Minibinder variants against a Streptomyces ParB/Sulfiredoxin domain-containing protein

Target sequence: MKYRGEMPTSCINDQQIRPTEYRKWRHAVRYFEQRDKDRRKVEELKVSIAERGLQVPIILGVSDRYPDVYVADGHHRAVALMQLGVLTFPFHWYWITSFGGVRMEREPFPFHLL

Starting binder sequence: GPSAKEMAEIEARLKELQIQKGALIHGIQKSDGGEVAAYKARLKEVKKEMRELKKLAPEFYVN

Structure prediction before any mutation:
């Protein structure tokens, strides 16, 4: 996977790197806390991250039509990173075109969009 | 069940579909009304394929 980088975990917020399957990050957190399966998954990730670092990068989407960045995959991982207080995290990213088109990029992540 | 090669192909396809799913959900949130139906139709197809593939690999996670 050639589209990878690292960035500050503090970039994971409702204004810079937003969730997709949840309206806001607090809603993702609440949803995971309310369900035993999701709570256990977040806790297991926190233990794994503390011991070995994040092994599966966060997948980010960057929209070419709208000026935003969002989590395409990794909501549990993102919540675990935030709750653990890890300073940086590894990510992969893709340009996203209309109707869910995915374009592979060979350029650095567009940090100016954050 | 599936061979090691087939499991790797299923895993790769599920990862691709997860990226598409996130993109389509985002598109529904951002698009003006005229395109929403098209985004929803594609999302429905992506979810359907994911469900079928997960039957073949029930212990596989994409998260």
């Amino acid at each position: 996977m050639k589209y990878r980088g690292e960035m500050p975990t503090s970039c994971i917020n409702d204004q810079q790197i937003r969730p997709t399957e949840y309206r806001k990050w607090r809603h993702a957190v609440r949803y995971f806390e309310q369900r035993d399966k999701d709570r256990r998954k977040v806790e297991e990730l926190k233990v794994s991250i503390a011991e070995r670092g994040l092994q599966v990068p966060i997948i980010l989407g960057v929209s070419d039509r709208y000026p935003d960045v969002y989590v395409a995959d990794g909501h549990h991982r993102a919540v675990a990173l935030m709750q653990l207080g890890v300073l940086t995290f590894p990510f992969h990213w893709y340009w996203i075109t209309s109707f869910g088109g995915v374009r592979m990029e060979r350029e650095p992540f567009p940090f100016h969009l954050l | 069940g599936p061979s090691a090669k087939e499991m790797a192909e299923i895993e790769a396809r599920l990862k691709e579909l997860q990226i598409q799913k996130g993109a389509l959900i985002h598109g529904i949130q951002k698009s003006d009304g005229g395109e929403v139906a098209a985004y929803k139709a594609r999302l429905k197809e992506v979810k359907k394929e994911m469900r079928e593939l997960k039957k073949l690999a029930p212990e596989f996670y994409v998260n």

The site on this ParB/Sulfiredoxin protein combines hydrophobic strand residues (I59, Y94, I96, V102) with charged and aromatic ones (E21, R65, Y66, D68, Y70, D73, F99). The 63-residue binder lays helix 1 across it, while helix 2 meets target R65 and F99 and the C-terminal tail reaches target K41.

All structures and binding changes here come from computational prediction, not measurement. Each candidate is compared with its parent, the best design up to that point.

The K21A, Y39F variant shows poorer predicted binding. In the parent, K21 on helix 1 forms a salt bridge with target E21, and Y39 on helix 2 lies against target S98 and F99, hydrogen bonding to the F99 backbone. The replacements remove a charge and a hydroxyl, but the variant cannot be placed reliably, so its contacts are unknown.

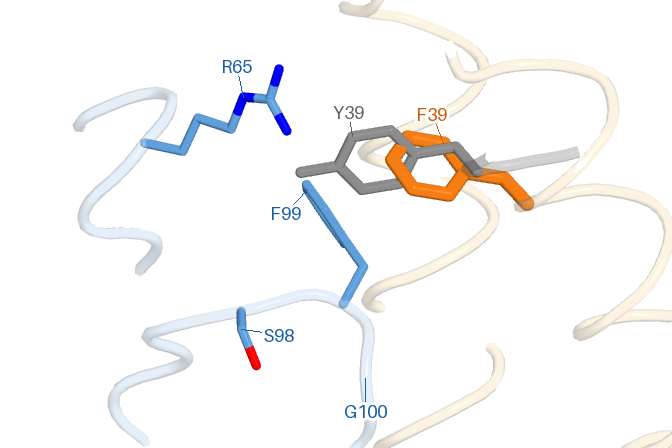
Y39F is shown near target R65, S98, F99 and G100, with the old side chain gray, the new one orange and target residues blue. In every panel, a dashed line is a polar contact in that particular model; a bond that most other predictions lack is treated as absent in the text.

The next candidate, S31N with R42F, gives essentially no predicted change from the parent. Binder loop position 31 stays at the fringe, grazing target Y66 and now R65. On helix 2, F42 rests on target F99, which R42 only brushed, while binder Q29 loses its hydrogen bond to target R18. The parent stays.

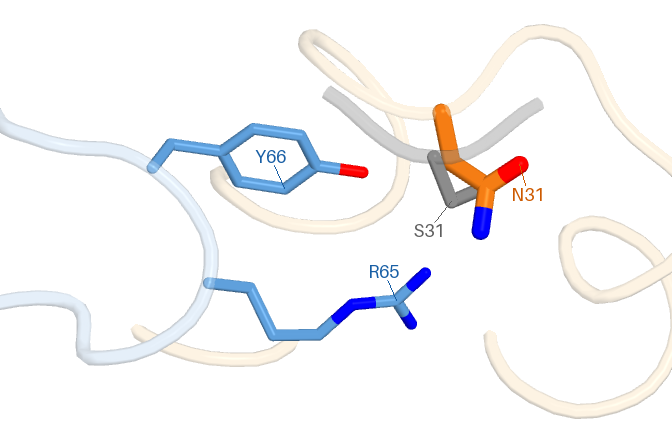
S31N is shown beside target R65 and Y66.

In the modelled complex, N63Y is roughly affinity-neutral and is not kept. The terminal residue retains its contact with target K41 and its backbone hydrogen bond to R77. The ring adds packing on target H76, without evident benefit.

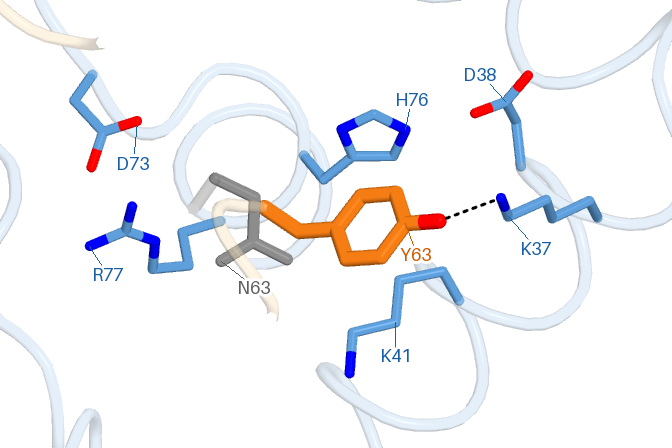
N63Y is shown with target K41, H76, R77 and their neighbours.

The K15R variant shows better predicted binding and becomes the parent. K15 on helix 1 has no lasting contact, whereas arginine reaches target V56, despite lying near the like charge of target R77. The tail also engages further, with binder Y61 meeting target K37 and N63 hydrogen bonding to target H75, so the benefit may be partly indirect.

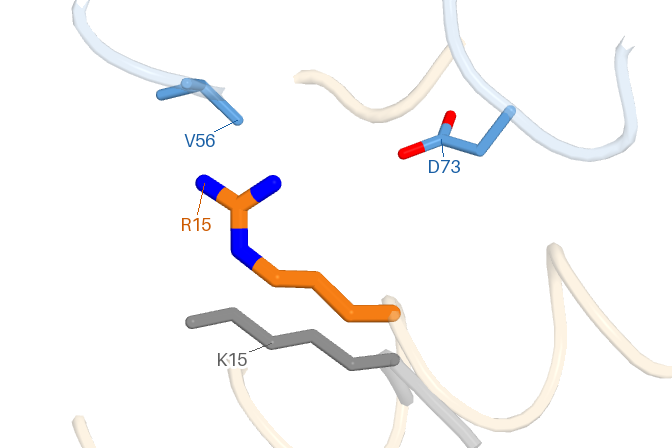
K15R is shown near target V56 and D73.

K21I is a predicted regression from the parent. Isoleucine cannot form the salt bridge to target E21 and finds no stable contact of its own. Some contacts of binder Q29 and the tail also disappear. A positive charge opposite E21 appears useful, and K21 stays.

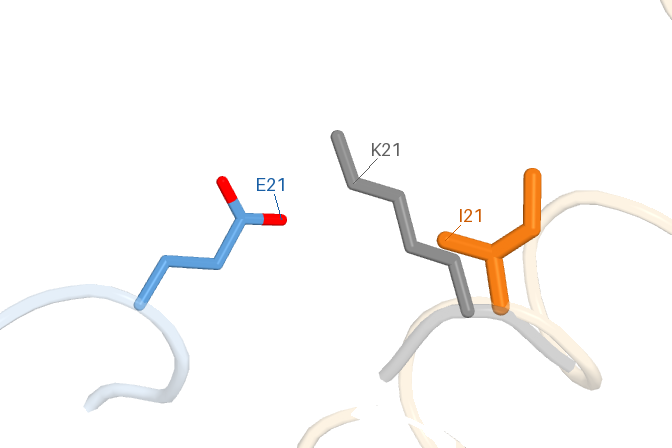
K21I is shown opposite target E21.

G22S is predicted to enhance affinity and is carried forward. Glycine on helix 1 only skims target T20, Y70 and A72. Serine fits against T20 and A72 and hydrogen bonds to the A72 backbone, while the tail's bonds rearrange. A small hydroxyl side chain plausibly fills a gap and satisfies a backbone polar group.

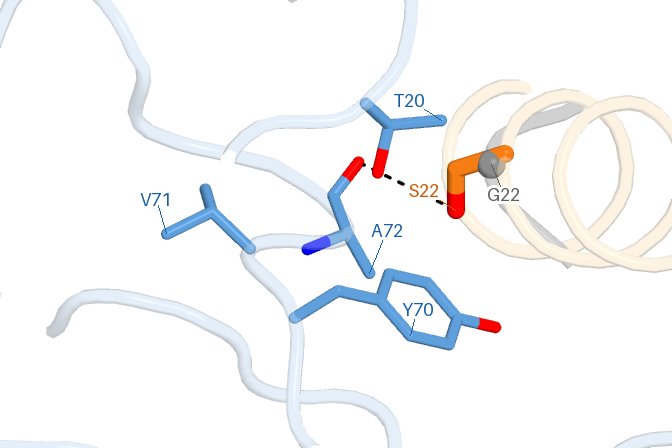
G22S is shown among target T20, Y70, V71 and A72.

The I19W, Q29K variant shows much poorer predicted binding and is dropped. I19 on helix 1 sits against target I59, Y94 and V102, and tryptophan loses V102. K29 hydrogen bonds to the backbone of target T20, where this parent's Q29 has no regular partner. Tryptophan may be too bulky for the hydrophobic patch, but neither replacement is tested alone, and helix 2 and tail contacts also shift.

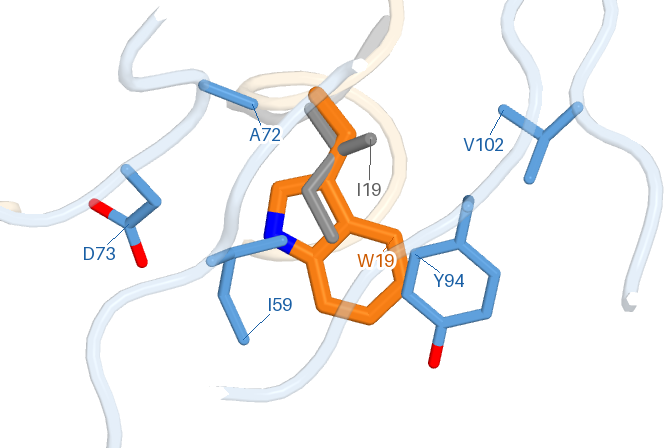
I19W is shown with target I59, Y94, V102 and nearby residues.

N63H falls behind the parent in the prediction. By now N63 hydrogen bonds to target Y22, and its backbone bonds to target D73, G74 and H75. Histidine keeps only the packing against target H76, suggesting that the ring does not fit this polar network. N63 stays.

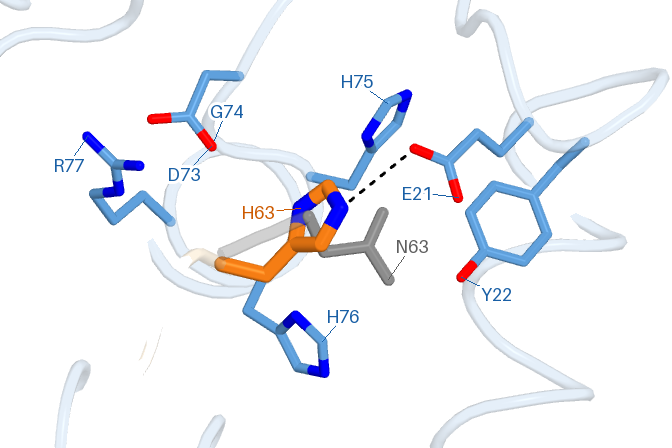
N63H is shown near target Y22 and the stretch from D73 to R77.

Together, E35I and Y61L are about neutral for modelled affinity, and neither is kept. On helix 2, isoleucine gives up the salt bridge to target R65 and the contact with F99. In the tail, leucine loses target D38 and H76 but lies against K37 and K41. New hydrogen bonds, including one from binder Y39 to target R65, may compensate.

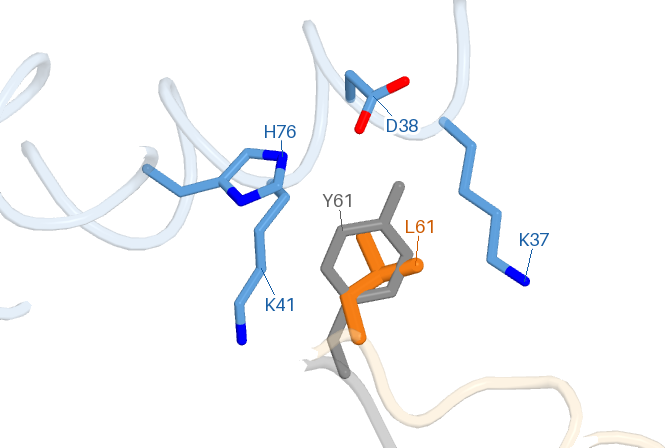
Y61L is shown with target K37, D38, K41 and H76.

The N63K variant shows poorer predicted binding and is set aside. Lysine leaves the network around target Y22 and D73 to H75, instead touching target L45 and bonding through its backbone to R77. Binder A23 also loses target G100. Losing the network may be the cost, as with histidine; the tolerated tyrosine was tried in a parent that lacked it.

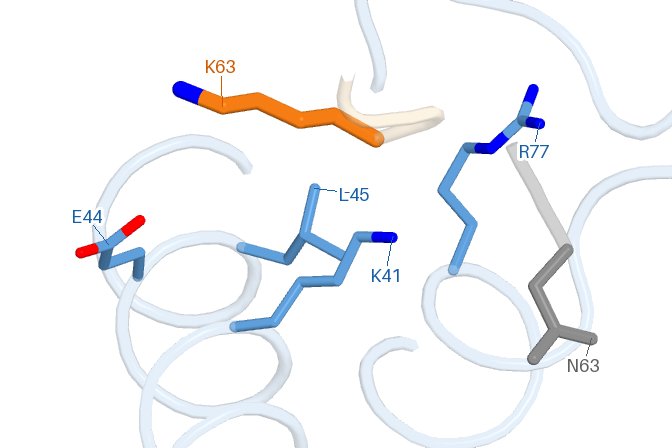
N63K is shown near target K41, E44, L45 and R77, with the old binder laid onto the new pose.

R15N with H26L is a large predicted regression, and the parent stays. R15 forms a salt bridge with target D73 in this parent, while the shorter, neutral asparagine holds no contact. H26 on helix 1 nestles among target Y66, D68 and Y70 and hydrogen bonds to D68, whereas leucine meets only Y70 and I96. Both acidic target residues lose a polar partner, and either loss may contribute.

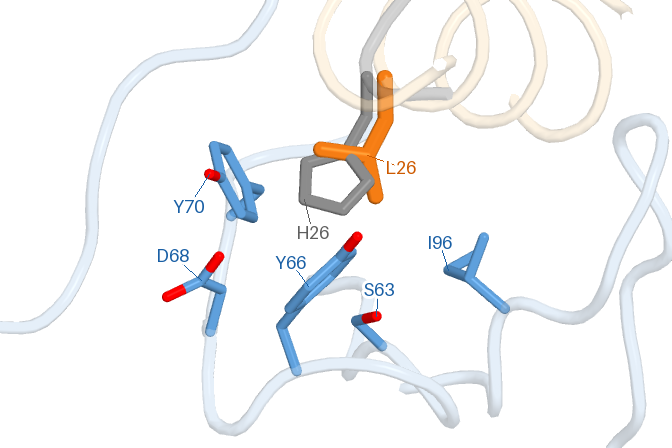
H26L is shown with target S63, Y66, D68, Y70 and I96.

The pair H26I and K30W has little effect on computed affinity and is not kept. Both positions lose their polar links to target D68. However, I26 lies against target T20, Y66 and Y70, and W30 covers Y66 and P67 and hydrogen bonds to Y70. These contacts may offset the loss.

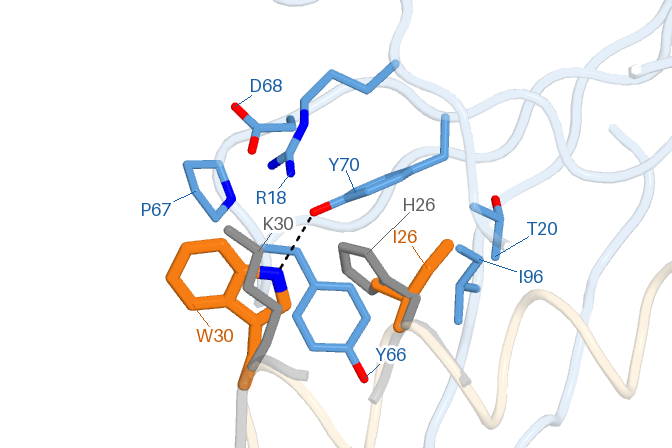
H26I and K30W are shown around target T20, Y66, P67, D68 and Y70.

The V62I variant shows essentially unchanged predicted binding. This tail residue only grazes target D73, and the extra methyl group adds just a glancing contact with H76. The bonds of binder N63 rearrange, and the parent stays.

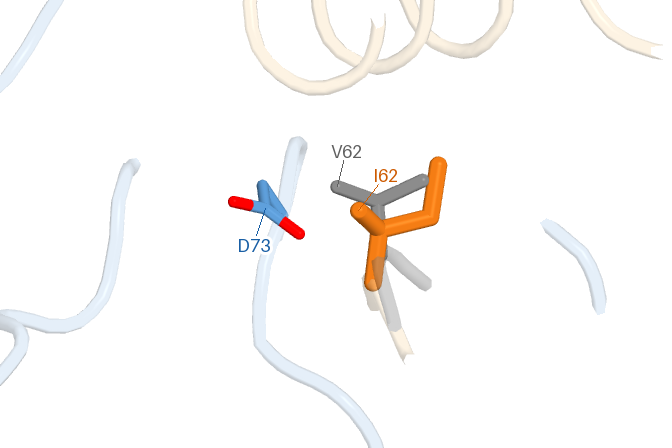
V62I is shown beside target D73.

H26L alone is a predicted step back from the parent and is dropped. Leucine retains target Y70 but loses Y66 and the hydrogen bond to D68, this time without a tryptophan at binder position 30 that might compensate. The decline is smaller than with R15N included, suggesting that R15N carries its own cost.

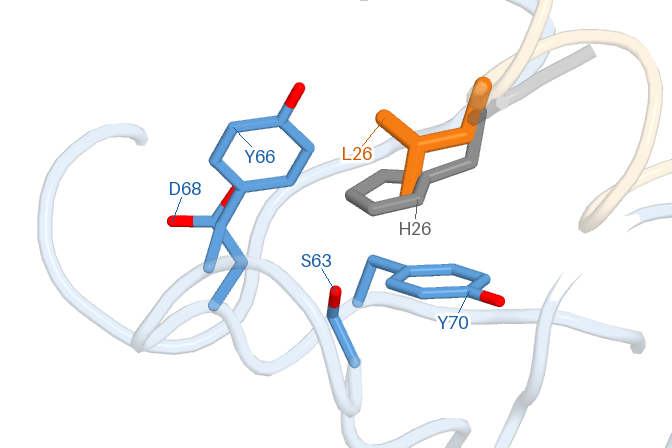
H26L is shown among target S63, Y66, D68 and Y70.

L24N with H26Y is predicted to enhance affinity, and both enter the parent. On helix 1, N24 largely withdraws from target F99 and G100, where leucine rested. Y26 keeps target D68 and Y70, trades Y66 for R18 and S63, and hydrogen bonds to both S63 and D68. A polar aromatic ring seems to suit this pocket, although the gain cannot be assigned to either replacement.

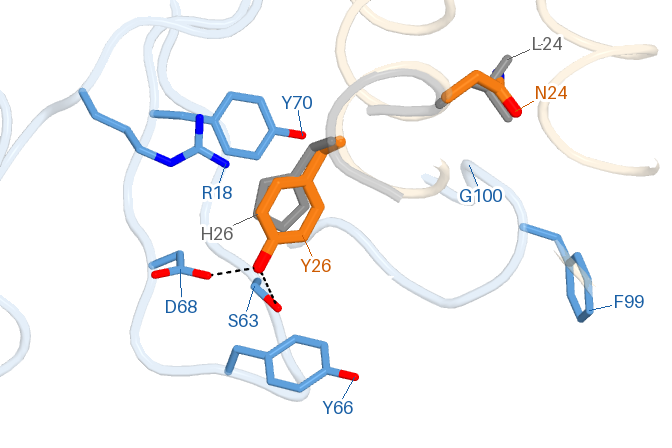
H26Y and L24N are shown with target R18, S63, D68, Y70, F99 and G100.

The R15L, N24D, Y26H variant shows better predicted binding and becomes the parent. L15 packs against target D73, giving up the salt bridge but also removing a positive charge near target R77. D24 has no persistent contact, H26 resumes its earlier interactions, and binder Q20 gains a hydrogen bond to the backbone of target G100. Reduced repulsion may help, but the contacts do not settle which replacement matters.

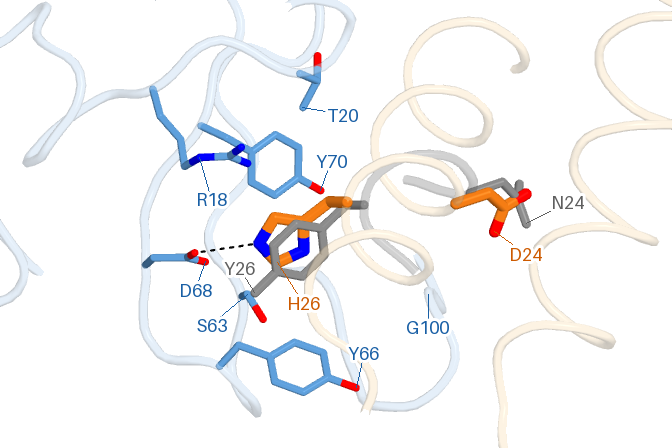
Y26H and N24D are shown near target S63, Y66, D68, Y70 and G100.

R42K with Y61D gives no clear predicted change from the parent and is not kept. Lysine preserves the hydrogen bond that R42 now makes to the backbone of target F99. D61 exchanges tyrosine's packing on target K41 and H76, and its hydrogen bond to H76, for a salt bridge with K41, apparently an even trade.

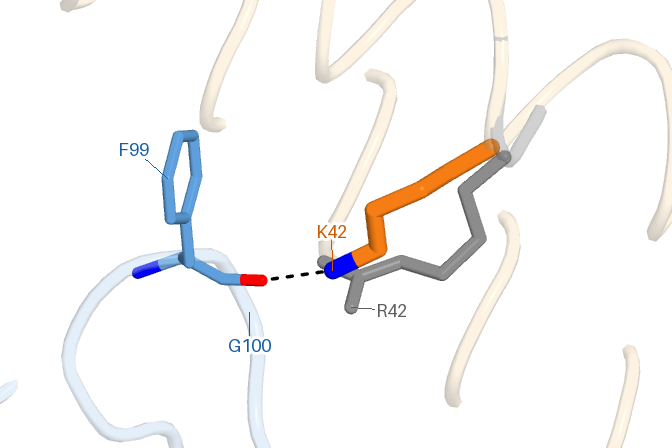
R42K is shown beside target F99 and G100.

The best design overall is the R15L, N24D, Y26H candidate. It differs from the start by K15L, G22S and L24D, has a confidently modelled interface, and is predicted to bind far better.

Final binder sequence: GPSAKEMAEIEARLLELQIQKSADIHGIQKSDGGEVAAYKARLKEVKKEMRELKKLAPEFYVN

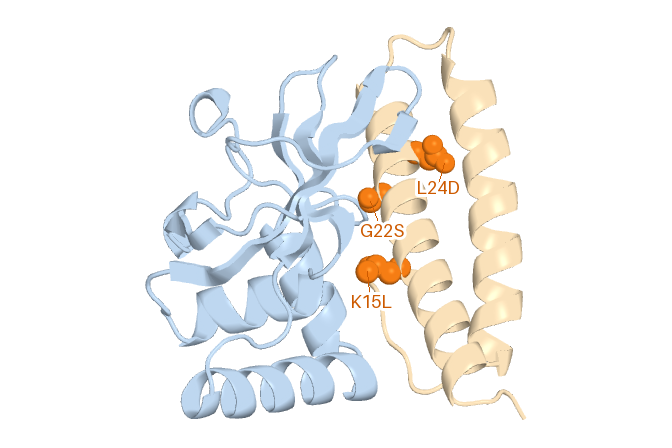
The final complex is shown with the target pale blue, the binder pale orange and the side chains that differ from the start as orange spheres.

The predictions favor an interface carried by binder helix 1. It presents I19 to the hydrophobic patch of target I59, Y94 and V102, a positive K21 to target E21, and a small serine at 22 to target T20 and A72. Binder position 26 suits histidine or tyrosine, rings that can both pack against target Y70 and hydrogen bond to D68. At binder position 15, arginine and leucine both appear in improved designs, and both can reach target D73. Position 24 need not be hydrophobic. In the tail, asparagine at 63 is favored once it joins the polar network around target Y22 and D73 to H75.

Binder positions 31, 35, 42, 61 and 62 tolerate the replacements tried, mostly in pairs, without predicted gain. The predictions argue against removing the charge at 21, placing leucine at 26, or ending the chain with histidine or lysine. Tryptophan at 19 and asparagine at 15 are also best avoided, though that evidence comes from paired replacements.